# Replacing interface residues in a nanobody against an OmpA-like domain

The target was an OmpA-like domain-containing protein from Gammaproteobacteria. Its site consisted of a helical face, with a largely nonpolar middle and charges at either end, and an adjoining loop.

Target sequence: MKQLTLIILFLTGINVAYAQTTLPFPTTEAEIVQALTPQPDSQRQRKGFGTEGKGVKAIRDDNPKVGALILFDFNSAQIKSESYSLLREFANALQGGLSDTQIIIAGHTDNSGTEAYNLKLSKQRARAVRAFLISAYDIADNRLTIKAFGESQPIETNNTESGQMKNRRVEFIRE

Starting nanobody sequence: EVQLVESGGGLVQAGGSLRLSCVASGIIIGDGFYAWYRQPPGNERDWVATIGDDTTIYADSVKGRFTVSRDNAKNTLYLQMNSLEPEDTATYYCWDGDDKIWGQGTLVTVSS

Modelled complex:
């Protein structure tokens, strides 16, 4: 009697295309307000795939967050004027539908350059965005805090230009 | 005592130029962000320009005509105003965004 080596083929290729929360990049005041507004019912819908969930990864970031592709000069925290309209939409959201919120402005880079350089650059970029919102739109400074992640938190591959472009972003995170 | 003191205002004809200075004392102009605002007669104070570590940002109404700068060695902020228009008539204030300190203002009058 040979020992039964049961090869239990686990469910192959669990393509959980929806298991990951895709970072939205809203561009209008209404879209920004909606994306940064918590949805109570969506918290229960995650169980659709976690039924056999190994308990491994039920942890989710429940803080709403969005990305913003704010354009900067190369290796600089100088905001390009092409991004002023996007920043105005964020300011309008913070003055309107999000008027009672605390927001983290988080800077991110691609992987070009050193980690130390990119951490500093991401910090300077987040500070520039914060300064713009406070000075141009009178957003209260105690509502806006900054974090800097440099290249440590990619949302796309750094092996393509399009992936790097998405990684070169600012995030607005509702506390 | 911590102060920001503006100077360089005055009467100028339309199309002319002025350079405003904002000298800090009791603080050192360095890391952080600073701005220029203006208050037209009988109106609310409006944002003009902001200067941070590596960034400058301008209101649409002054973009291309005004330049904000700083000289840390002189502890001074500047606003270079070119191609002045009568609508630029206002009291101009500098502001330290980190310390929340306002200057006393300098009056600019642009005659037509």

All structures and effects on binding described here were computed, not observed in experiments. Residues are numbered sequentially along each chain, not by an antibody scheme.

In the starting model, binder F33, W47, I57 and W95 together covered target Y84, A131, F132, I134, S135 and A136. Binder Y37 and T50 hydrogen-bonded to target S135, while D54, T55 and T56 in CDR2 bonded to the target loop at Q78 and I79. Salt bridges joined binder D53 to target R127 and binder K100 to target D141. Each variant was made from the best nanobody so far, called the baseline, and compared with it.

1. The first variant combined F to L at position 33 with T to A at position 56. Predicted binding was greatly reduced. In CDR1, F33 had rested on target A131 and I134, while binder T56 had hydrogen-bonded to target Q78. The replacements removed a ring and a hydroxyl, but no reliable complex emerged to show which mattered.

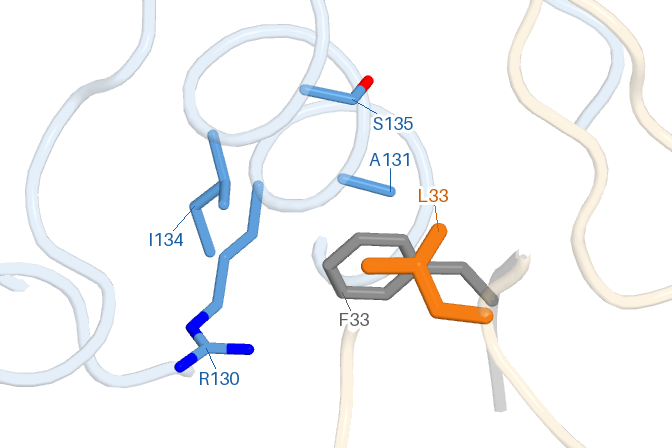
F to L at position 33 is overlaid on the earlier pose, with the old side chain gray, the new one orange, and target residues including A131 and I134 blue. Dashes in these pictures mark polar contacts in a single prediction; some don't hold up in repeat predictions, and the text doesn't count them.

2. Replacing F to I at position 33 and K to D at position 100 sharply reduced predicted binding. K100 in CDR3 had paired with target D141, so aspartate may have turned attraction into repulsion. The variant could not be placed with confidence, and the lost ring may also have contributed.

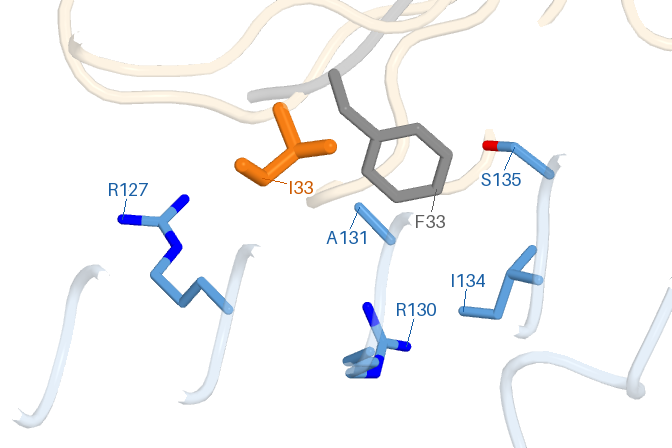
F to I at position 33 is shown beside target A131, I134 and S135.

3. With F to L at position 33 and K to R at position 100, predicted binding was greatly reduced. Arginine preserved the positive charge suited to target D141, so charge reversal could not be the reason here. The uncertain model left the cause open.

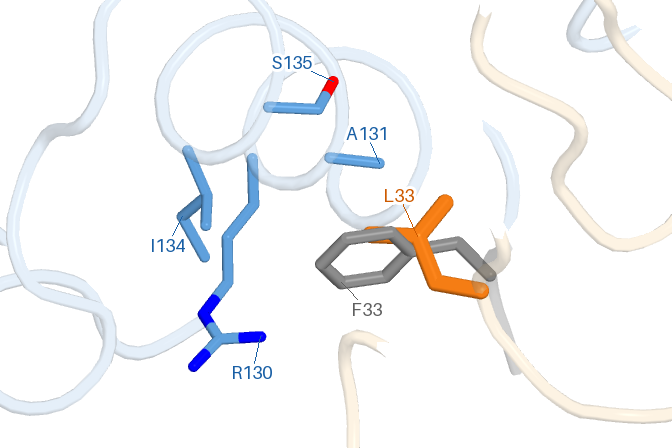
F to L at position 33 is overlaid on the earlier pose near target A131 and I134.

4. The next variant carried D to P at position 54 and Y to F at position 58. Its predicted binding was much reduced, with no dependable pose. Binder Y58 had only grazed target Y84, whereas D54 had shared a backbone hydrogen bond with target Q78. Proline restricts the backbone and lacks an amide hydrogen, which may have disturbed that pairing.

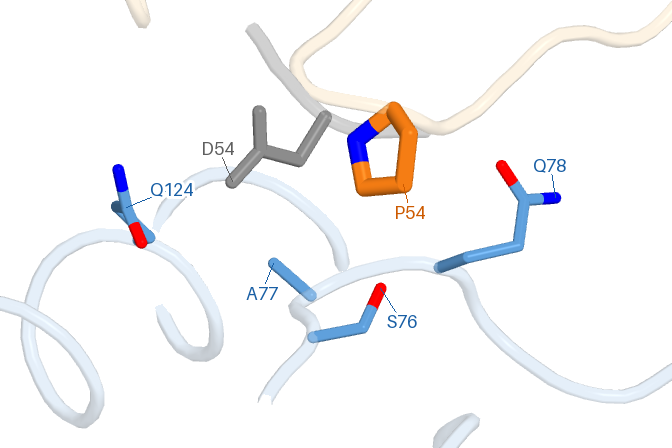
D to P at position 54 appears with target S76, A77, Q78 and Q124.

5. Combining A to L at position 35 with Y to A at position 58 strongly reduced predicted binding. Binder A35 had lightly touched target S135, and leucine may have been too large there. Removing the ring near target Y84 was another possible cause, and no trustworthy complex distinguished them.

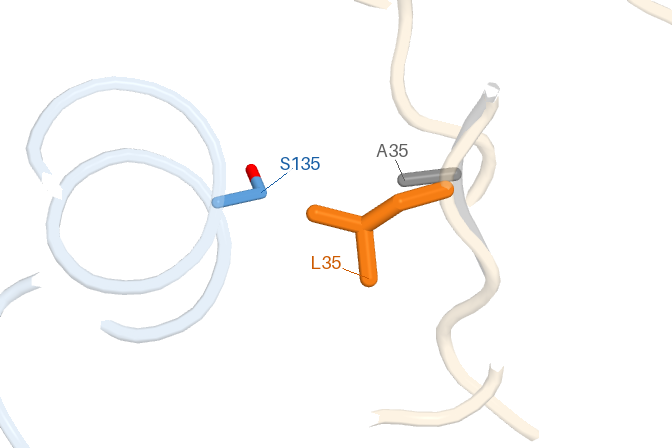
A to L at position 35 is overlaid on the earlier pose beside target S135.

6. After A to G at position 35 and T to S at position 56, predicted binding was greatly reduced and the pose was unresolved. Each replacement removed just a methyl group, near target S135 and Q78 respectively. The earlier contacts did not explain so large an effect.

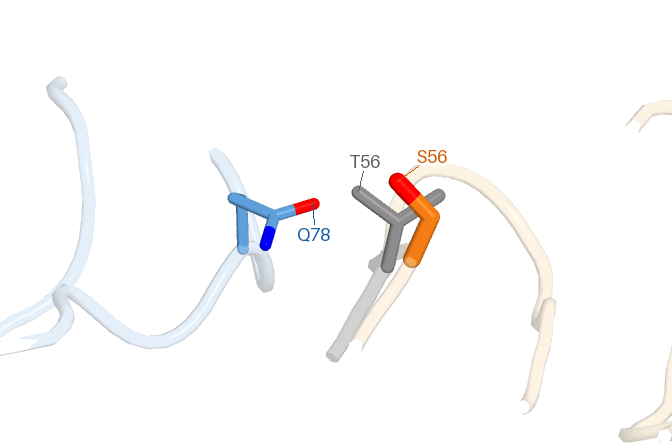
T to S at position 56 is shown with target Q78.

7. This variant paired F to W at position 33 with Y to R at position 58. Predicted binding was sharply reduced. A bulkier ring might have crowded target A131 and I134, and arginine added charge near target Y84, but there was no reliable structure to check either idea.

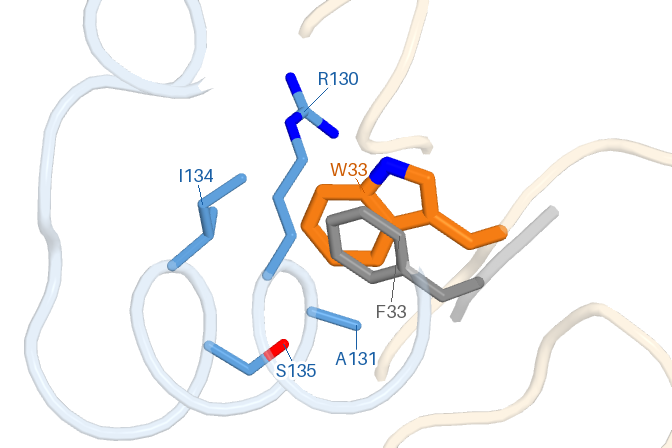
F to W at position 33 appears beside target A131, I134 and S135.

8. The replacements D to S at position 54 and I to V at position 57 improved predicted binding. Binder S54 gave up the backbone bond to target Q78, while V57 kept the packing on target Y84 and F132 and also reached I79. The extra nonpolar contact or the removed charge may have helped. Both replacements entered the baseline.

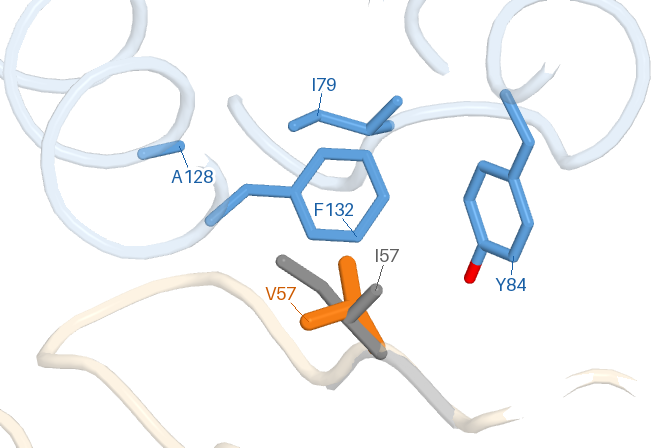
I to V at position 57 is shown among target I79, Y84, A128 and F132.

9. With A to L at position 35 and Y to L at position 58, predicted binding was much reduced and no credible pose remained. Binder Y58 had bonded to target Y84 through its backbone, which leucine could also supply. As in variant 5, crowding near target S135 was plausible but unproven.

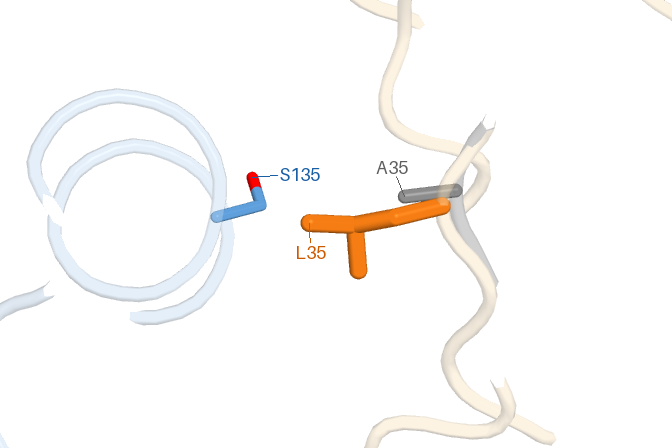
A to L at position 35 is laid onto the earlier pose near target S135.

10. Four replacements came together: F to I at position 33, A to L at position 35, S to N at position 54 and T to H at position 56. Predicted binding was greatly reduced. Packing on target A131 and I134 and bonding to target Q78 were both at risk, but the model was too uncertain to assign a cause.

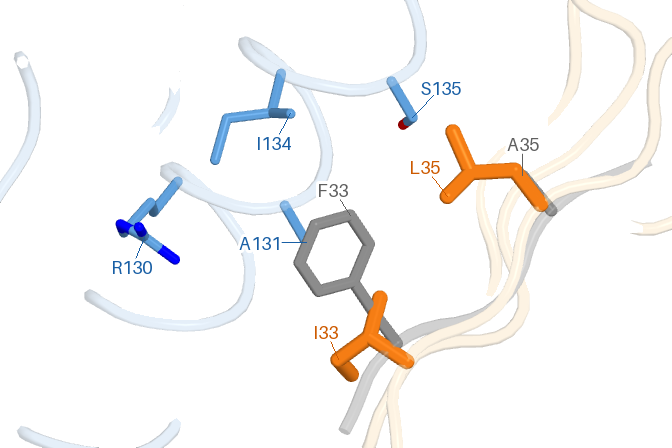
F to I at position 33 and A to L at position 35 are overlaid on the earlier pose near target A131, I134 and S135.

11. The next set comprised F to L at position 33, G to V at position 52, D to E at position 53 and T to I at position 55. Predicted binding was improved, and all four were carried forward. Binder L33 still covered target A131 and I134, V52 brushed A131, and E53 added packing to the salt bridge with target R127. Position 55 traded hydrogen bonds to the target loop for packing on target Q124, R127 and A128. Elsewhere, framework D60 gained contacts with target S81 and Y84, and K63 with target I79, while V57 lost its packing on I79 and Y84. Broader nonpolar coverage of the helix may explain the gain. Leucine at 33, also present in variants 1 and 3, was evidently acceptable in this setting.

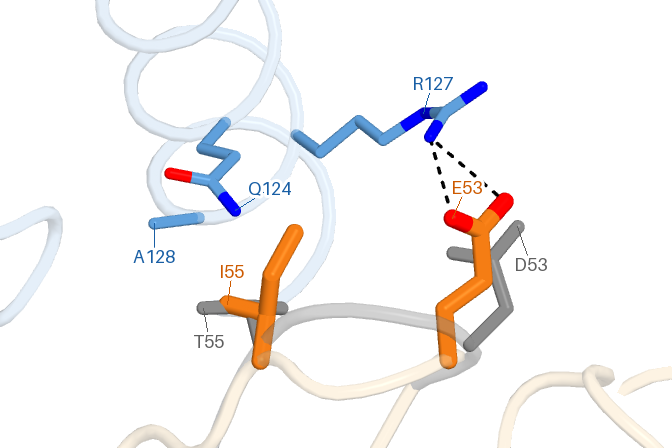
T to I at position 55 and D to E at position 53 appear in superimposed binders beside target Q124, R127 and A128.

12. Pairing S to T at position 54 with V to I at position 57 greatly improved predicted binding, giving a new baseline. Binder T54, like serine, only grazed target Q124. The restored I57 added target Y84 and A131 to valine's contacts with A128 and F132. Binder V52 and W95 gained packing on target A131 and S135 respectively, although I55 left target R127. Fuller packing probably helped, and comparison with variant 8 suggested that the preferred size at 57 depended on its neighbours.

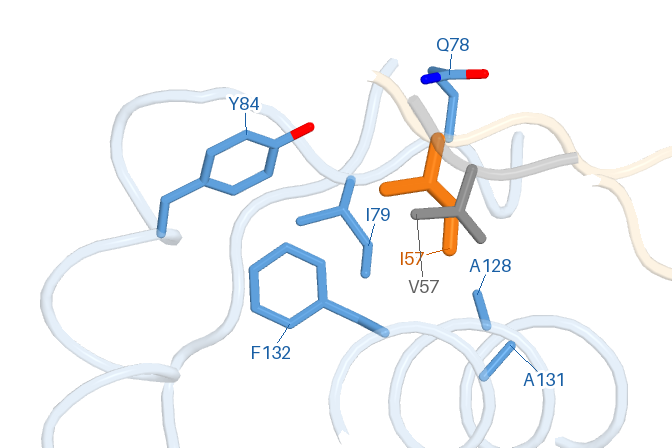
V to I at position 57 is shown among target Y84, A128, A131 and F132.

13. Following T to A at position 56 and G to M at position 97, predicted binding was strongly reduced. Binder A56 kept only the backbone bond to target Q78. M97 reached target I134, but binder L33 lost that contact, and T50 and V52 also lost packing. Methionine may have displaced them from the helix.

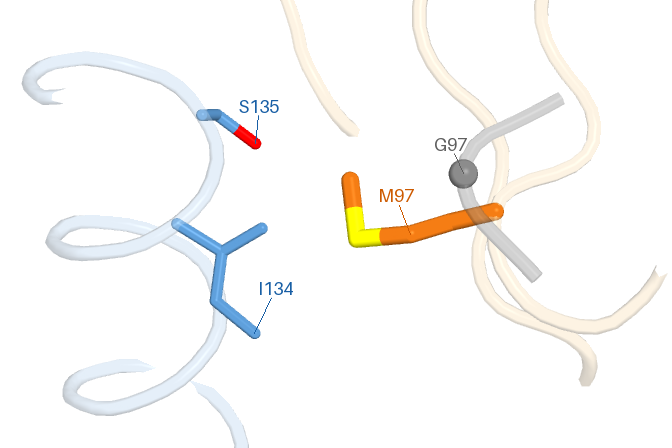
G to M at position 97 appears beside target I134 and S135.

14. This variant combined L to V at position 33, I to T at position 55, I to L at position 57 and Y to I at position 58. Predicted binding was essentially unchanged, so the baseline stayed. Binder V33 lost target I134, while T55 and L57 shifted some packing from the helices to target Q78 and I79, perhaps in compensation. Binder I58 retained the backbone bond to target Y84.

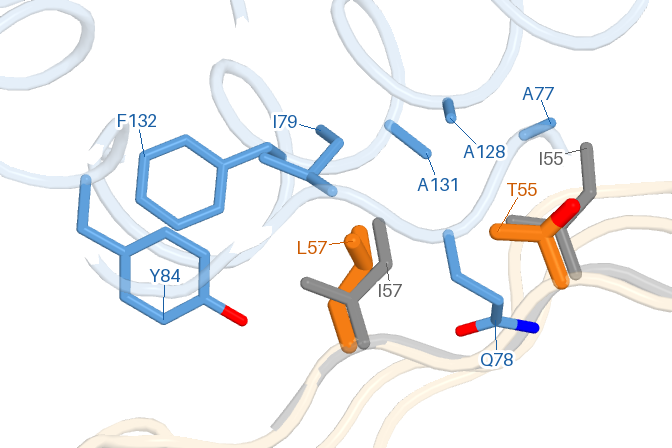
I to L at position 57 and I to T at position 55 appear with target A77, Q78, I79 and F132.

15. The replacements were A to G at position 35, T to H at position 54, T to S at position 56 and Y to R at position 58. Together they greatly reduced predicted binding. Binder H54 packed against target Q124 and R58 kept the backbone bond to target Y84, but S56 lost both bonds to target Q78. Binder G35 lost touch with target S135, and V52, D60 and W95 each lost an interaction. Loosening at both loop and helix was a likely explanation.

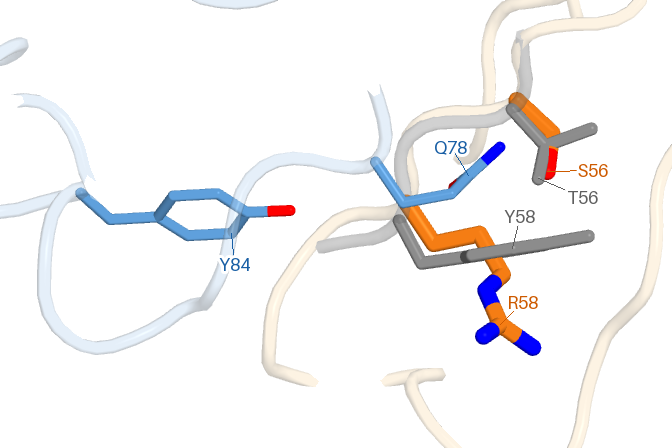
T to S at position 56 and Y to R at position 58 are shown with target Q78 and Y84.

16. With A to T at position 35 and I to E at position 55, predicted binding was sharply reduced and no reliable pose was found. Binder I55 had lain against target A77, Q124 and A128, where burying a charge would probably be costly. Threonine may also have crowded target S135.

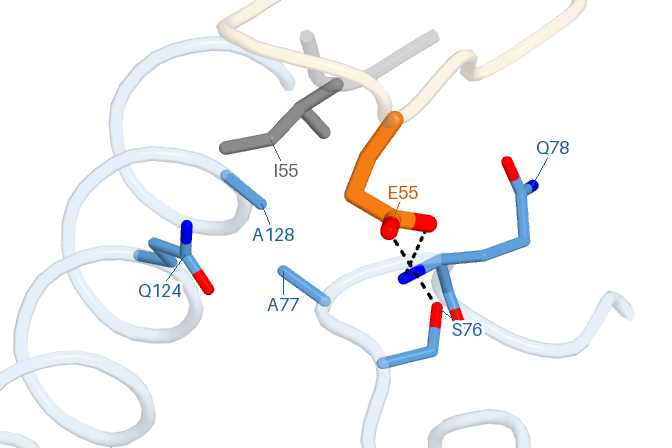
I to E at position 55 appears among target A77, Q124 and A128.

17. Another variant carried I to L at position 29, Y to N at position 34, T to D at position 54 and G to N at position 97. Predicted binding was about unchanged, and none was kept. Positions 29 and 34 made no lasting target contact, and 54 still grazed target Q124. A new hydrogen bond from N97 to target D141 may have been offset by contacts lost at binder V52, K63 and W95.

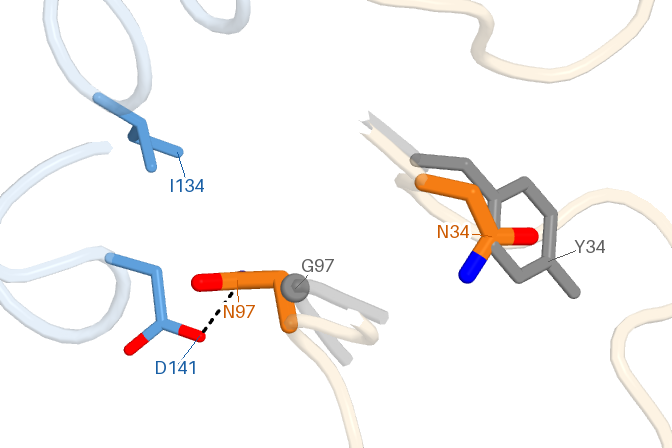
G to N at position 97 and Y to N at position 34 are shown with target I134 and D141.

18. Combining T to A at position 56 with Y to I at position 58 left predicted binding roughly unchanged, and the baseline was retained. Their backbone bonds to target Q78 and Y84 survived, so the threonine's side-chain bond appeared dispensable here. This pointed to methionine as the likelier problem in variant 13.

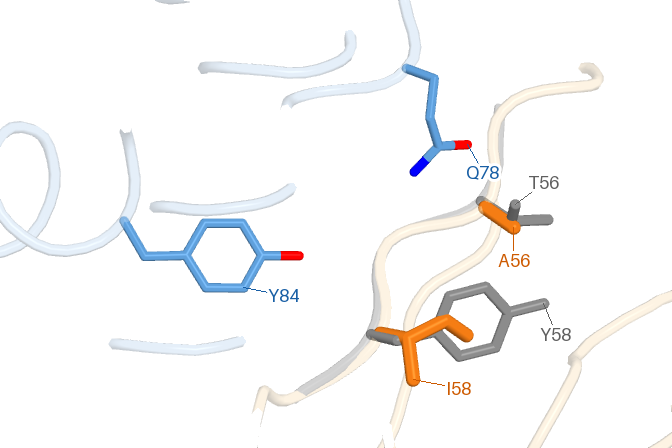
T to A at position 56 and Y to I at position 58 appear beside target Q78 and Y84.

The best design was variant 12, with a confidently modelled interface and greatly improved predicted binding relative to the start. It differed from the starting nanobody at L33, V52, E53, T54 and I55.

Final nanobody sequence: EVQLVESGGGLVQAGGSLRLSCVASGIIIGDGLYAWYRQPPGNERDWVATIVETITIYADSVKGRFTVSRDNAKNTLYLQMNSLEPEDTATYYCWDGDDKIWGQGTLVTVSS

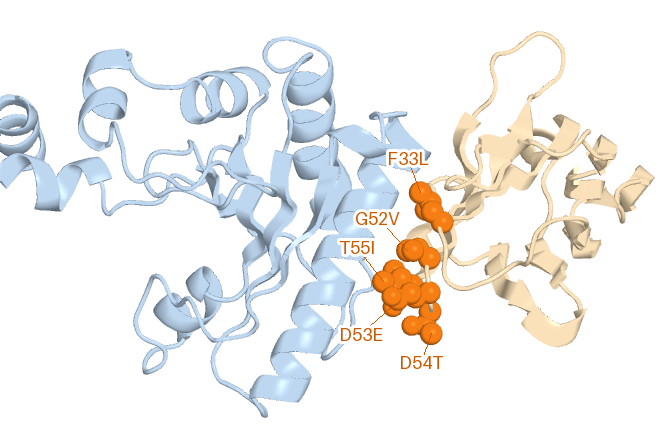
The final complex shows the target in pale blue and the binder in pale orange, with side chains that differ from the start as orange spheres.

Overall, the predictions favored nonpolar coverage of the target's helical face. Aliphatic side chains at binder positions 33, 52, 55 and 57 fitted around target A128, A131, F132 and I134, alongside W47 and W95. Polar contacts surrounded them: an acid at 53 for target R127, lysine at 100 for target D141, binder Y37 and T50 for target S135, and binder D60 and K63 for target S81. At positions 56 and 58, backbone bonds to target Q78 and Y84 seemed more important than the side chains.

The predictions also favored keeping alanine at binder position 35, since every variant that altered it fared much worse. They disfavored variants with proline at 54, glutamate at 55, serine at 56, methionine at 97 or a replaced K100. Because no replacement was tested alone, these preferences remain inferences that may depend on the surrounding residues.